Interviewer: The target is a bacterial aminomethyltransferase folate-binding domain-containing protein: MPQTVDIGQRLELVPMDNHFEDITIGLYRQDLDVGAGFLVHTYSSREGAQDRIAFVKDAMCILGGLEEGAEGLLRFPCGSEHTLAVKRVFIEACKLKSDTDVVAKPLSVLDKKSGLNMVAALLGGGKYHISADGESRDVVRRIRVVTGGLGKLGEMTAVEGVDDQVGFDCHQNHDALVGLLLVRAPNVRSILREIEQSASRGVLSAPSAQT

The starting design is a 72-residue minibinder: STAQERLDKALKDEIAELMKDVHEAAAETDDDDEFKKFVAKVKARVEELKAAGGESVAKYADPQITFLNHLQ

Predicted starting complex, target first:
Amino acid sequence: MPQTVDIGQRLELVPMDNHFEDITIGLYRQDLDVGAGFLVHTYSSREGAQDRIAFVKDAMCILGGLEEGAEGLLRFPCGSEHTLAVKRVFIEACKLKSDTDVVAKPLSVLDKKSGLNMVAALLGGGKYHISADGESRDVVRRIRVVTGGLGKLGEMTAVEGVDDQVGFDCHQNHDALVGLLLVRAPNVRSILREIEQSASRGVLSAPSAQT
Amino acid sequence: STAQERLDKALKDEIAELMKDVHEAAAETDDDDEFKKFVAKVKARVEELKAAGGESVAKYADPQITFLNHLQ
């Protein structure tokens, strides 16, 4: 099967609103001999636009564990692309306003449906085990939901024979990614239902501001 | 200085339009050699516009040139 040459792929666009109207920031993938690289770019000539690019890149390094190399290229140390995860890292970085907001997420999340704190424990080799702090009649099912959500968001593979473990195919640890993705992991099914309902109505368009 | 400011703005606006054209071509072009030739042409034009302007234009153009270099 012939493959299209990927000479540069726009992964995501985030318009910057507020007082920086007309600033759009793009995330692009570059396929290198040594693995995936990521560019953060804007063609805006507005004052402060390039400072905003630098801020977003620094935030991505902290939130997602990316490293900045020569000429401003970002990469995961493993060389893998982690496409869904890097898009999420970029989107979250673009929401932040100041350095004090740039904080790596913990390896835990409150599962509102069970009231339990779900914890991801590193097993090594890029594998993570999901457990809960506390008791609930629904704890086993909620652990499976959170594990599955994390796996979908991170493009991770379920560990054979266990339903509370997922691992990255690169076999390297990515605690920052896991912490960031875990925030949304309990709600992946609800998000999918909202997207399906909006698609049948033709209403899903630009995201709304949350602040 | 007002004439310089108007020139610099026009130069930056033209660079921005060229960069938009690159973004569109990246989504539409299925021939790697054709796309890279287009990027090279845009880069040459952006360098001309940078040379015609002042420091404000250079400050804006340099990140654009760096981005174009990654696409080649």
């Amino acid at each position: 099967m012939p493959q299209t040459v990927d000479i540069g792929q726009r992964l995501e666009l985030v318009p910057m609103d507020n007082h920086f109207e007309d600033i759009t920031i793009g995330l692009y993938r570059q396929d290198l001999d040594v693995g995936a690289g990521f560019l953060v770019h804007t063609y805006s000539s507005r004052e402060g636009a390039q400072d905003r690019i630098a801020f977003v890149k620094d935030a991505m390094c902290i939130l997602g564990g990316l490293e900045e190399g020569a000429e401003g290229l970002l990469r995961f140390p493993c060389g893998s692309e982690h496409t869904l995860a890097v898009k999420r890292v970029f989107i979250e970085a673009c929401k932040l306003k100041s350095d004090t907001d740039v904080v790596a997420k913990p390896l835990s999340v409150l599962d509102k449906k069970s009231g339990l704190n779900m914890v991801a424990a590193l097993l090594g080799g890029g594998k993570y085990h999901i457990s809960a702090d506390g008791e609930s009649r629904d704890v086993v099912r909620r652990i499976r939901v959170v594990t599955g959500g994390l796996g979908k968001l991170g493009e991770m593979t379920a560990v054979e024979g266990v339903d509370d473990q997922v691992g990255f195919d690169c076999h390297q640890n990515h605690d920052a990614l896991v912490g960031l993705l875990l925030v949304r992991a309990p709600n992946v099914r609800s998000i999918l239902r909202e997207i399906e309902q909006s698609a049948s109505r033709g209403v899903l368009s630009a995201p709304s501001a949350q602040t | 200085s007002t004439a310089q400011e108007r020139l610099d703005k026009a130069l930056k606006d033209e660079i921005a339009e060229l960069m938009k054209d690159v973004h569109e071509a990246a989504a539409e072009t299925d021939d790697d050699d054709e796309f890279k030739k287009f990027v090279a042409k845009v880069k040459a034009r952006v360098e001309e516009l940078k040379a015609a302007g002042g420091e404000s234009v250079a400050k804006y153009a340099d990140p654009q040139i760096t981005f174009l270099n990654h696409l080649q």

Where do they meet?

Designer: Binder helices 1 and 3 cover target strand residues Y28, L39 and H41 and the loop around Y43, while helix 2 reaches target I7. All structures and binding outcomes here are computed, not measured.

Interviewer: What does T66->Y do in helix 3?

Designer: T66 only grazes target E71. The variant is predicted to bind worse and has no reliable placement, perhaps because the ring is too bulky here.

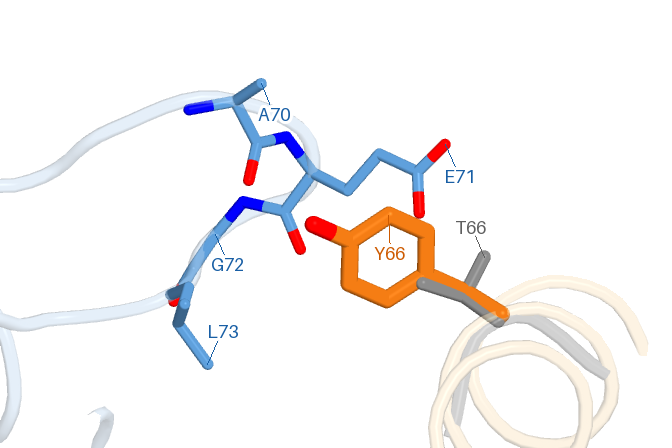
T66->Y overlaid on the earlier pose near target E71 and L73, with the old side chain gray, the new orange and target residues blue. Dashes in these pictures mark polar contacts in a single prediction; the text goes by what most predictions agree on, which may be fewer bonds.

Interviewer: And A16->V, in helix 1?

Designer: A16 lightly touches target Y43. This variant is predicted to bind far better and becomes the working design. V16 only brushes target Y43 and S45, but the pose shifts: binder H23 gains packing on target H41, while binder D32 leaves target V5. The benefit may come from that reseating.

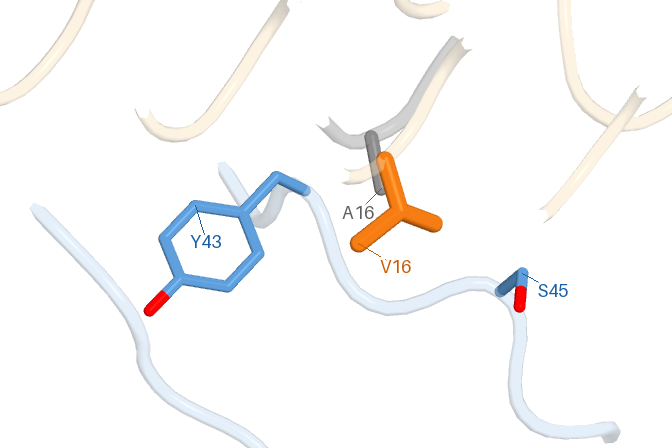
A16->V beside target Y43 and S45.

Interviewer: What about M19->V, a turn along?

Designer: M19 rests against target Y43. With valine, the design is predicted to bind far worse. That contact survives, so the contacts alone don't explain the loss.

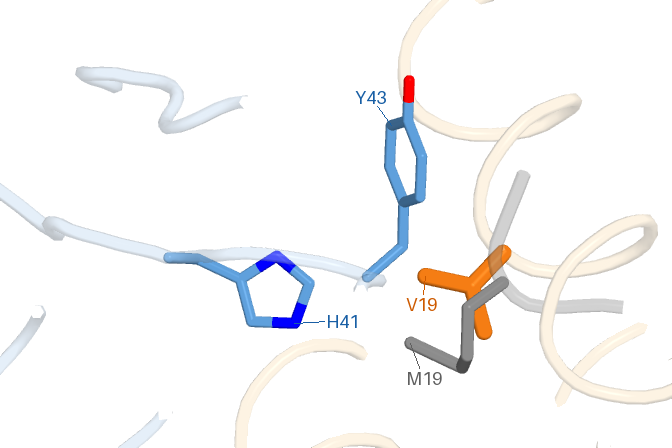
M19->V beside target H41 and Y43.

Interviewer: How does A26->L/D32->V fare?

Designer: A26 in helix 1 skims target R10 and Y28, and D32 in helix 2 skims target I7. The pair is predicted to bind better and is kept. In a shifted pose, L26 meets target I7 and Y28, V32 meets target V5 and I7, and binder K12 settles against target S45. Greasier side chains plausibly suit this hydrophobic patch, though neither mutation can be credited alone.

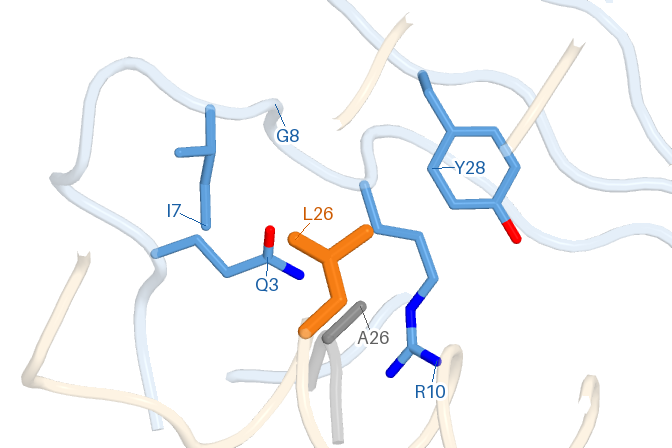
A26->L near target I7, R10 and Y28.

Interviewer: What happens with M19->W/K20->W/Y60->T?

Designer: All three original residues lie against target Y43; Y60, in helix 3, also hydrogen-bonds to its backbone and contacts target S44 and S45. The variant is predicted to bind far worse, with no dependable pose. Adding bulky rings while removing the tyrosine probably spoils the fit around this loop.

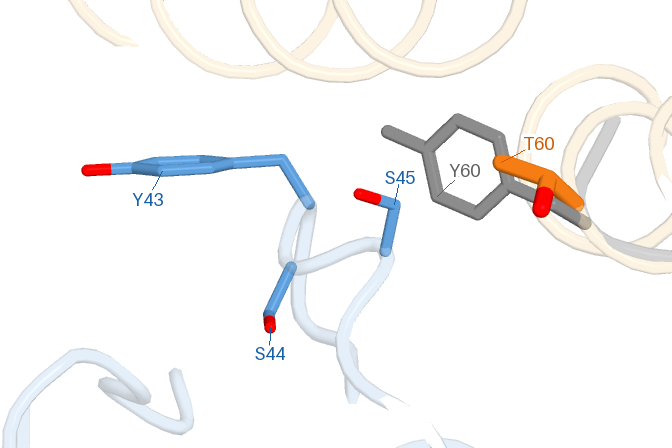
Y60->T overlaid on the earlier pose near target Y43, S44 and S45.

Interviewer: And M19->Q alone?

Designer: Replacing the methionine that leans on target Y43 gives a variant predicted to bind far worse. Glutamine still reaches that ring, but the binder shifts and its H23 loses a hydrogen bond to target H41. A polar amide may sit less comfortably there.

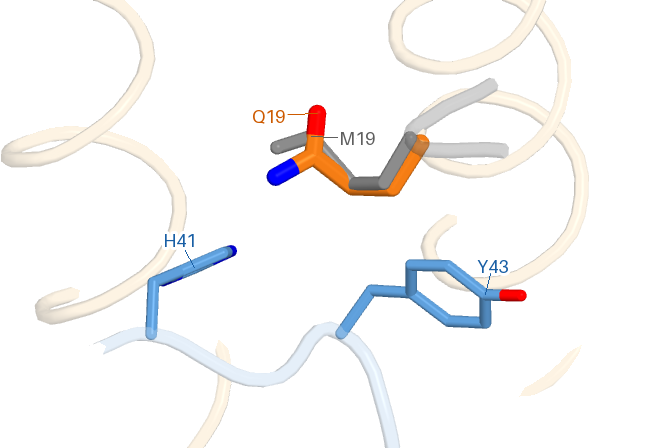
M19->Q beside target H41 and Y43.

Interviewer: What of L26->P/H70->R?

Designer: L26 contacts target I7 and Y28. H70, in helix 3, lies against target L39, E71 and L73, with hydrogen bonds from its backbone to target Q30 and to the backbone of target E71. This pair is predicted to bind far worse and cannot be placed confidently. Proline may distort helix 1, though arginine could also contribute.

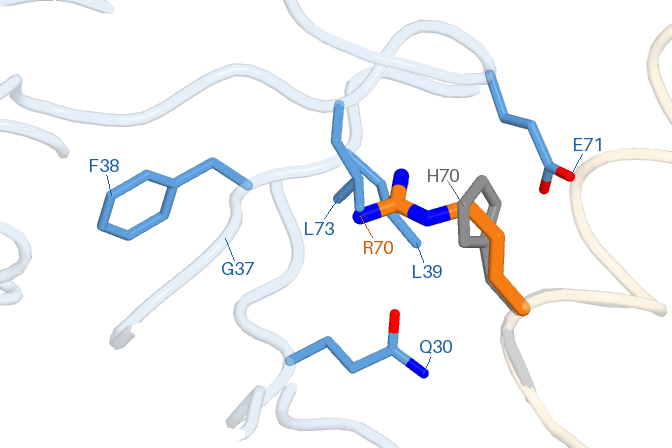
H70->R overlaid on the earlier pose near target Q30, L39, E71 and L73.

Interviewer: Where does K12->I/V32->P/F35->L lead?

Designer: K12 in helix 1 contacts target S45; in helix 2, V32 contacts target V5 and I7, and F35 target I7. The combination is predicted to bind better and becomes the working design. I12 and P32 make only glancing contact, and L35 stays against target I7. Binder L26 loses its packing on that isoleucine, while the backbone of binder H23 gains a hydrogen bond to target R10. That bond may explain the gain, but no single mutation is isolated.

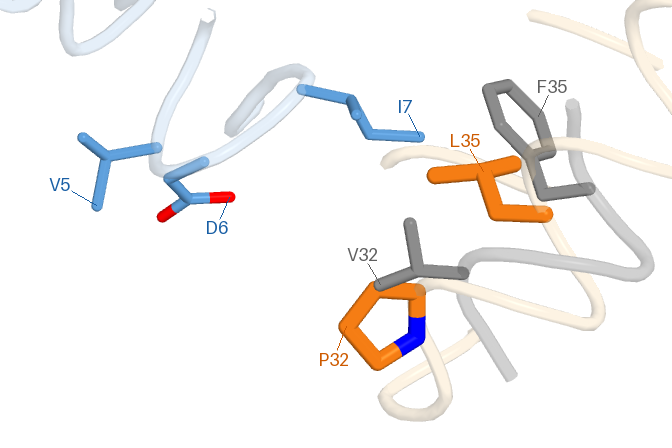
V32->P/F35->L near target V5, D6 and I7.

Interviewer: How about I12->L/K20->I/A27->S, all in helix 1?

Designer: K20 lies against target Y43, while I12 and A27 brush target S45 and R10, respectively. The result is predicted to bind far worse, and its placement is uncertain. One possibility is that branched isoleucine cannot follow the tyrosine ring as flexible lysine does.

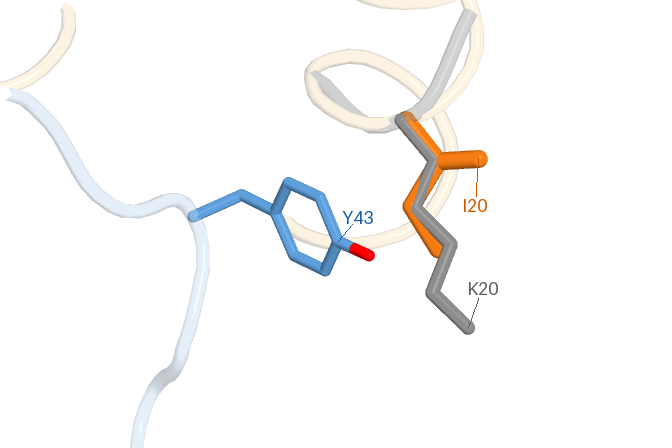
K20->I overlaid on the earlier pose beside target Y43.

Interviewer: And K20->L/L26->M/Y60->E?

Designer: K20 and Y60 hold the target's Y43 loop, and L26 meets target Y28. This variant is predicted to bind far worse. It adopts a different pose, with L20 against target R184, N187, V188 and I191, and neither M26 nor E60 in lasting contact. The original site has probably lost too much support.

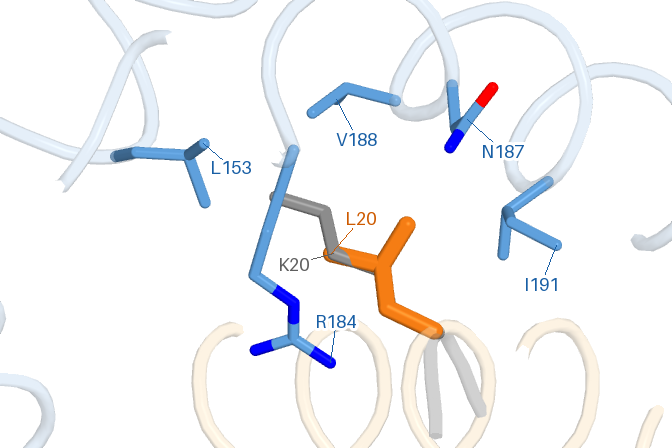
K20->L near target R184, N187, V188 and I191, with the old binder overlaid on the new pose.

Interviewer: What does M19->Y/L35->V/F67->T do?

Designer: M19 now only grazes target H41 and Y43, L35 contacts target I7, and F67 in helix 3 covers target Y28, L39 and H41. Predicted to bind far worse, the variant has no convincing pose. Threonine probably cannot cover the strands as phenylalanine does, although the other mutations may share the blame.

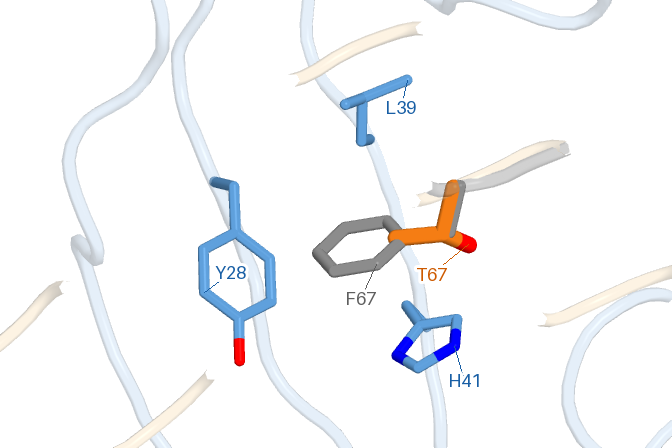
F67->T overlaid on the earlier pose near target Y28, L39 and H41.

Interviewer: And E24->R/L26->G/L71->A?

Designer: E24 in helix 1 has no consistent contact, L26 rests on target Y28, and L71 in helix 3 skims target I7 and G8. Together the mutations give a design predicted to bind far worse. In a shifted pose, G26 forms a backbone-to-backbone hydrogen bond with target V5, binder L35 and F67 reach target V5 and I7, respectively, and binder K59 forms a salt bridge with target D51. However, binder H23 loses its hold on target R10 and Y28, which seems to outweigh those additions.

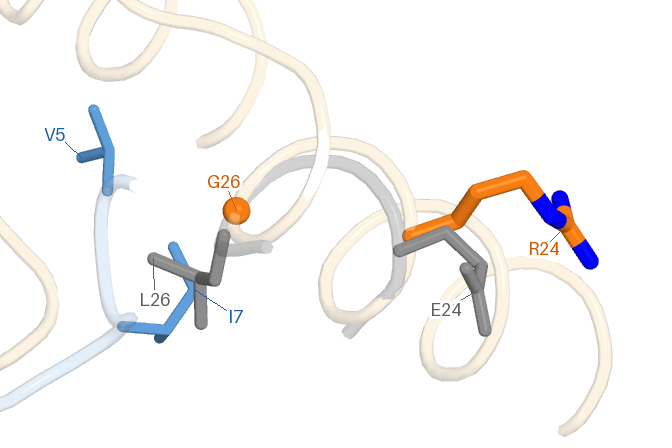
L26->G/E24->R near target V5 and I7, with the old binder overlaid on the new pose.

Interviewer: What comes of D30->K/Q64->H?

Designer: D30 sits in a loop without sustained contact, whereas Q64 in helix 3 hydrogen-bonds to target H41 and the backbone of target T42. The pair is predicted to bind far worse. K30 stays unengaged. H64 keeps only the bond to target H41 and presses on target Y43, while binder Y60 loses its packing there. Position 64 is the likelier cause, though it isn't isolated.

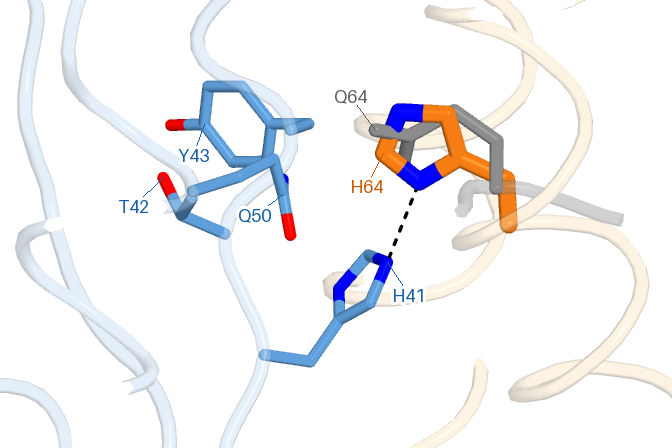
Q64->H near target H41, T42 and Y43.

Interviewer: What about M19->Y by itself?

Designer: M19 lightly touches target H41 and Y43. With tyrosine, the binder is predicted to bind far worse. The ring lies against both, but the pose shifts and binder H23 loses its packing on target H41. Taken with valine and glutamine, this suggests a need for a slender, flexible, nonpolar side chain.

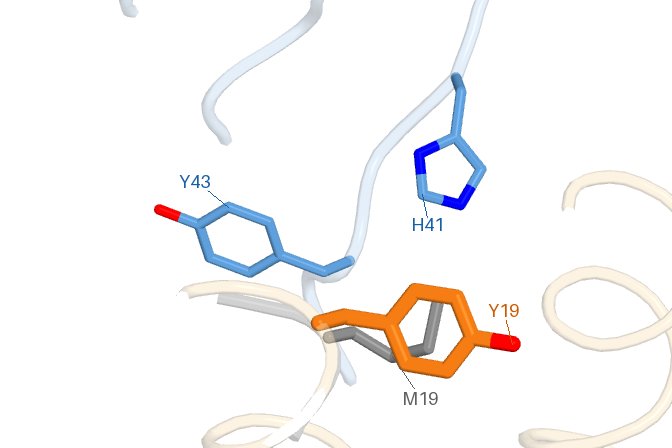
M19->Y beside target H41 and Y43.

Interviewer: How does L26->A/A27->K/H70->Q turn out?

Designer: L26 meets target Y28, A27 brushes target R10, and H70 engages target Q30, L39, E71 and L73. The variant is predicted to bind far worse, without a trustworthy pose. Lost packing could be responsible, as could a positive lysine near the target's arginine.

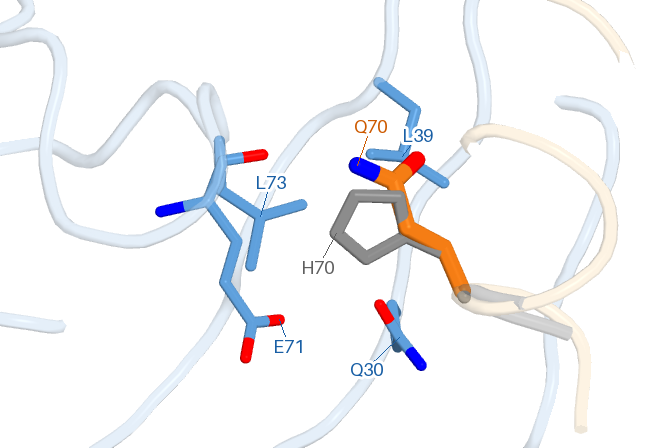
H70->Q overlaid on the earlier pose near target Q30, L39, E71 and L73.

Interviewer: And L35->Y?

Designer: L35 sits against target I7. The tyrosine version is predicted to bind worse. It keeps that contact, but binder H23 loses its backbone bond to target R10, perhaps an indirect effect of the larger, more polar side chain.

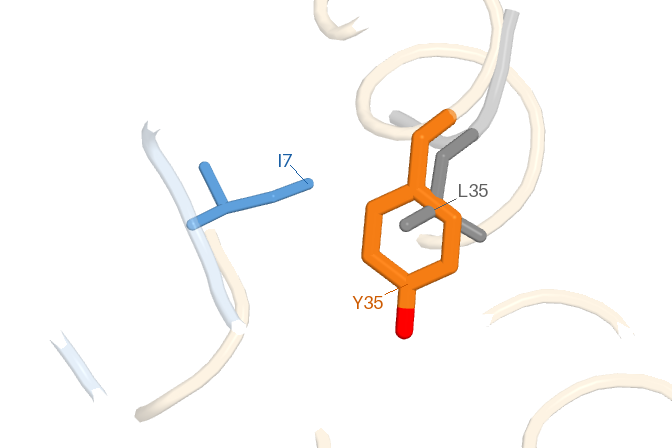
L35->Y beside target I7.

Interviewer: What does H70->Y change?

Designer: H70 rests on target L39 and L73 and hydrogen-bonds with target Q30 and E71. This variant is predicted to bind worse. Tyrosine preserves those interactions and adds packing on target E71, so the contacts leave the result unexplained.

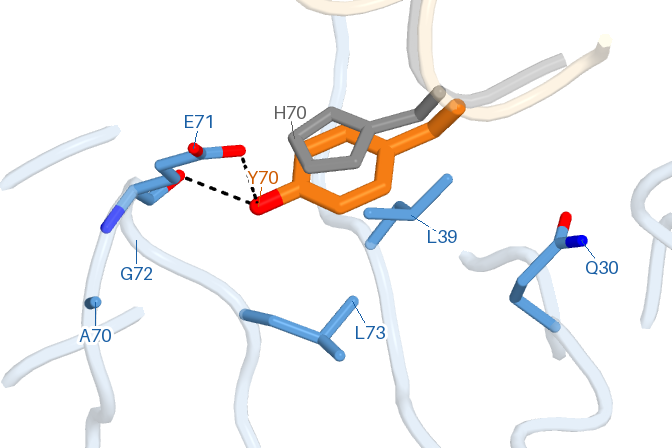
H70->Y near target Q30, L39, E71 and L73.

Interviewer: Which design is best overall?

Designer: The working design carrying K12->I/A16->V/A26->L/D32->P/F35->L, which is predicted to bind far better than the start and has a confidently modelled interface. Its sequence is: STAQERLDKALIDEIVELMKDVHEALAETDDPDELKKFVAKVKARVEELKAAGGESVAKYADPQITFLNHLQ

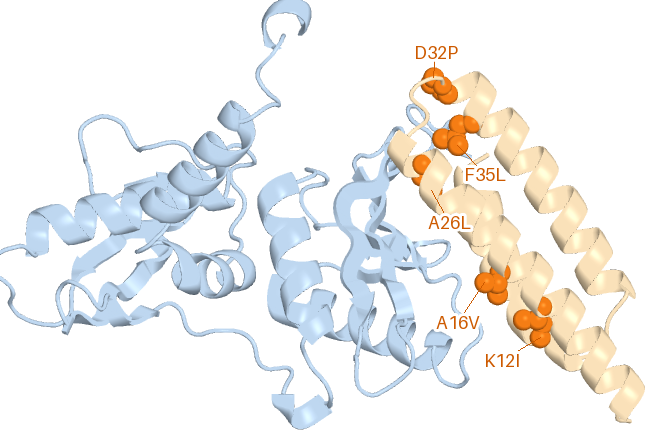
The whole final complex, with the target pale blue, the binder pale orange and side chains that differ from the start as orange spheres.

Interviewer: So what does this target want from a binder?

Designer: The predictions favor a histidine at binder position 23, hydrogen-bonded to target R10, Y28 and H41, with an aromatic F67 and H70 covering the strands around target L39. At the target's Y43 loop, they favor the binder's flexible M19 and long K20, with Y60 and Q64 bonding to the loop's backbone. Valine is favored over alanine at 16, and moderate hydrophobic side chains such as leucine at 26 and 35 suit target Y28 and I7. Support for positions 20, 26, 60, 64 and 67 comes from contacts and combined mutations, and for 23 from contacts alone.

The predictions argue against branched, polar or aromatic replacements at 19, tyrosine at 35, 66 or 70, and probably proline or glycine at 26. They also disfavor gaining contacts at the expense of those binder H23 already makes.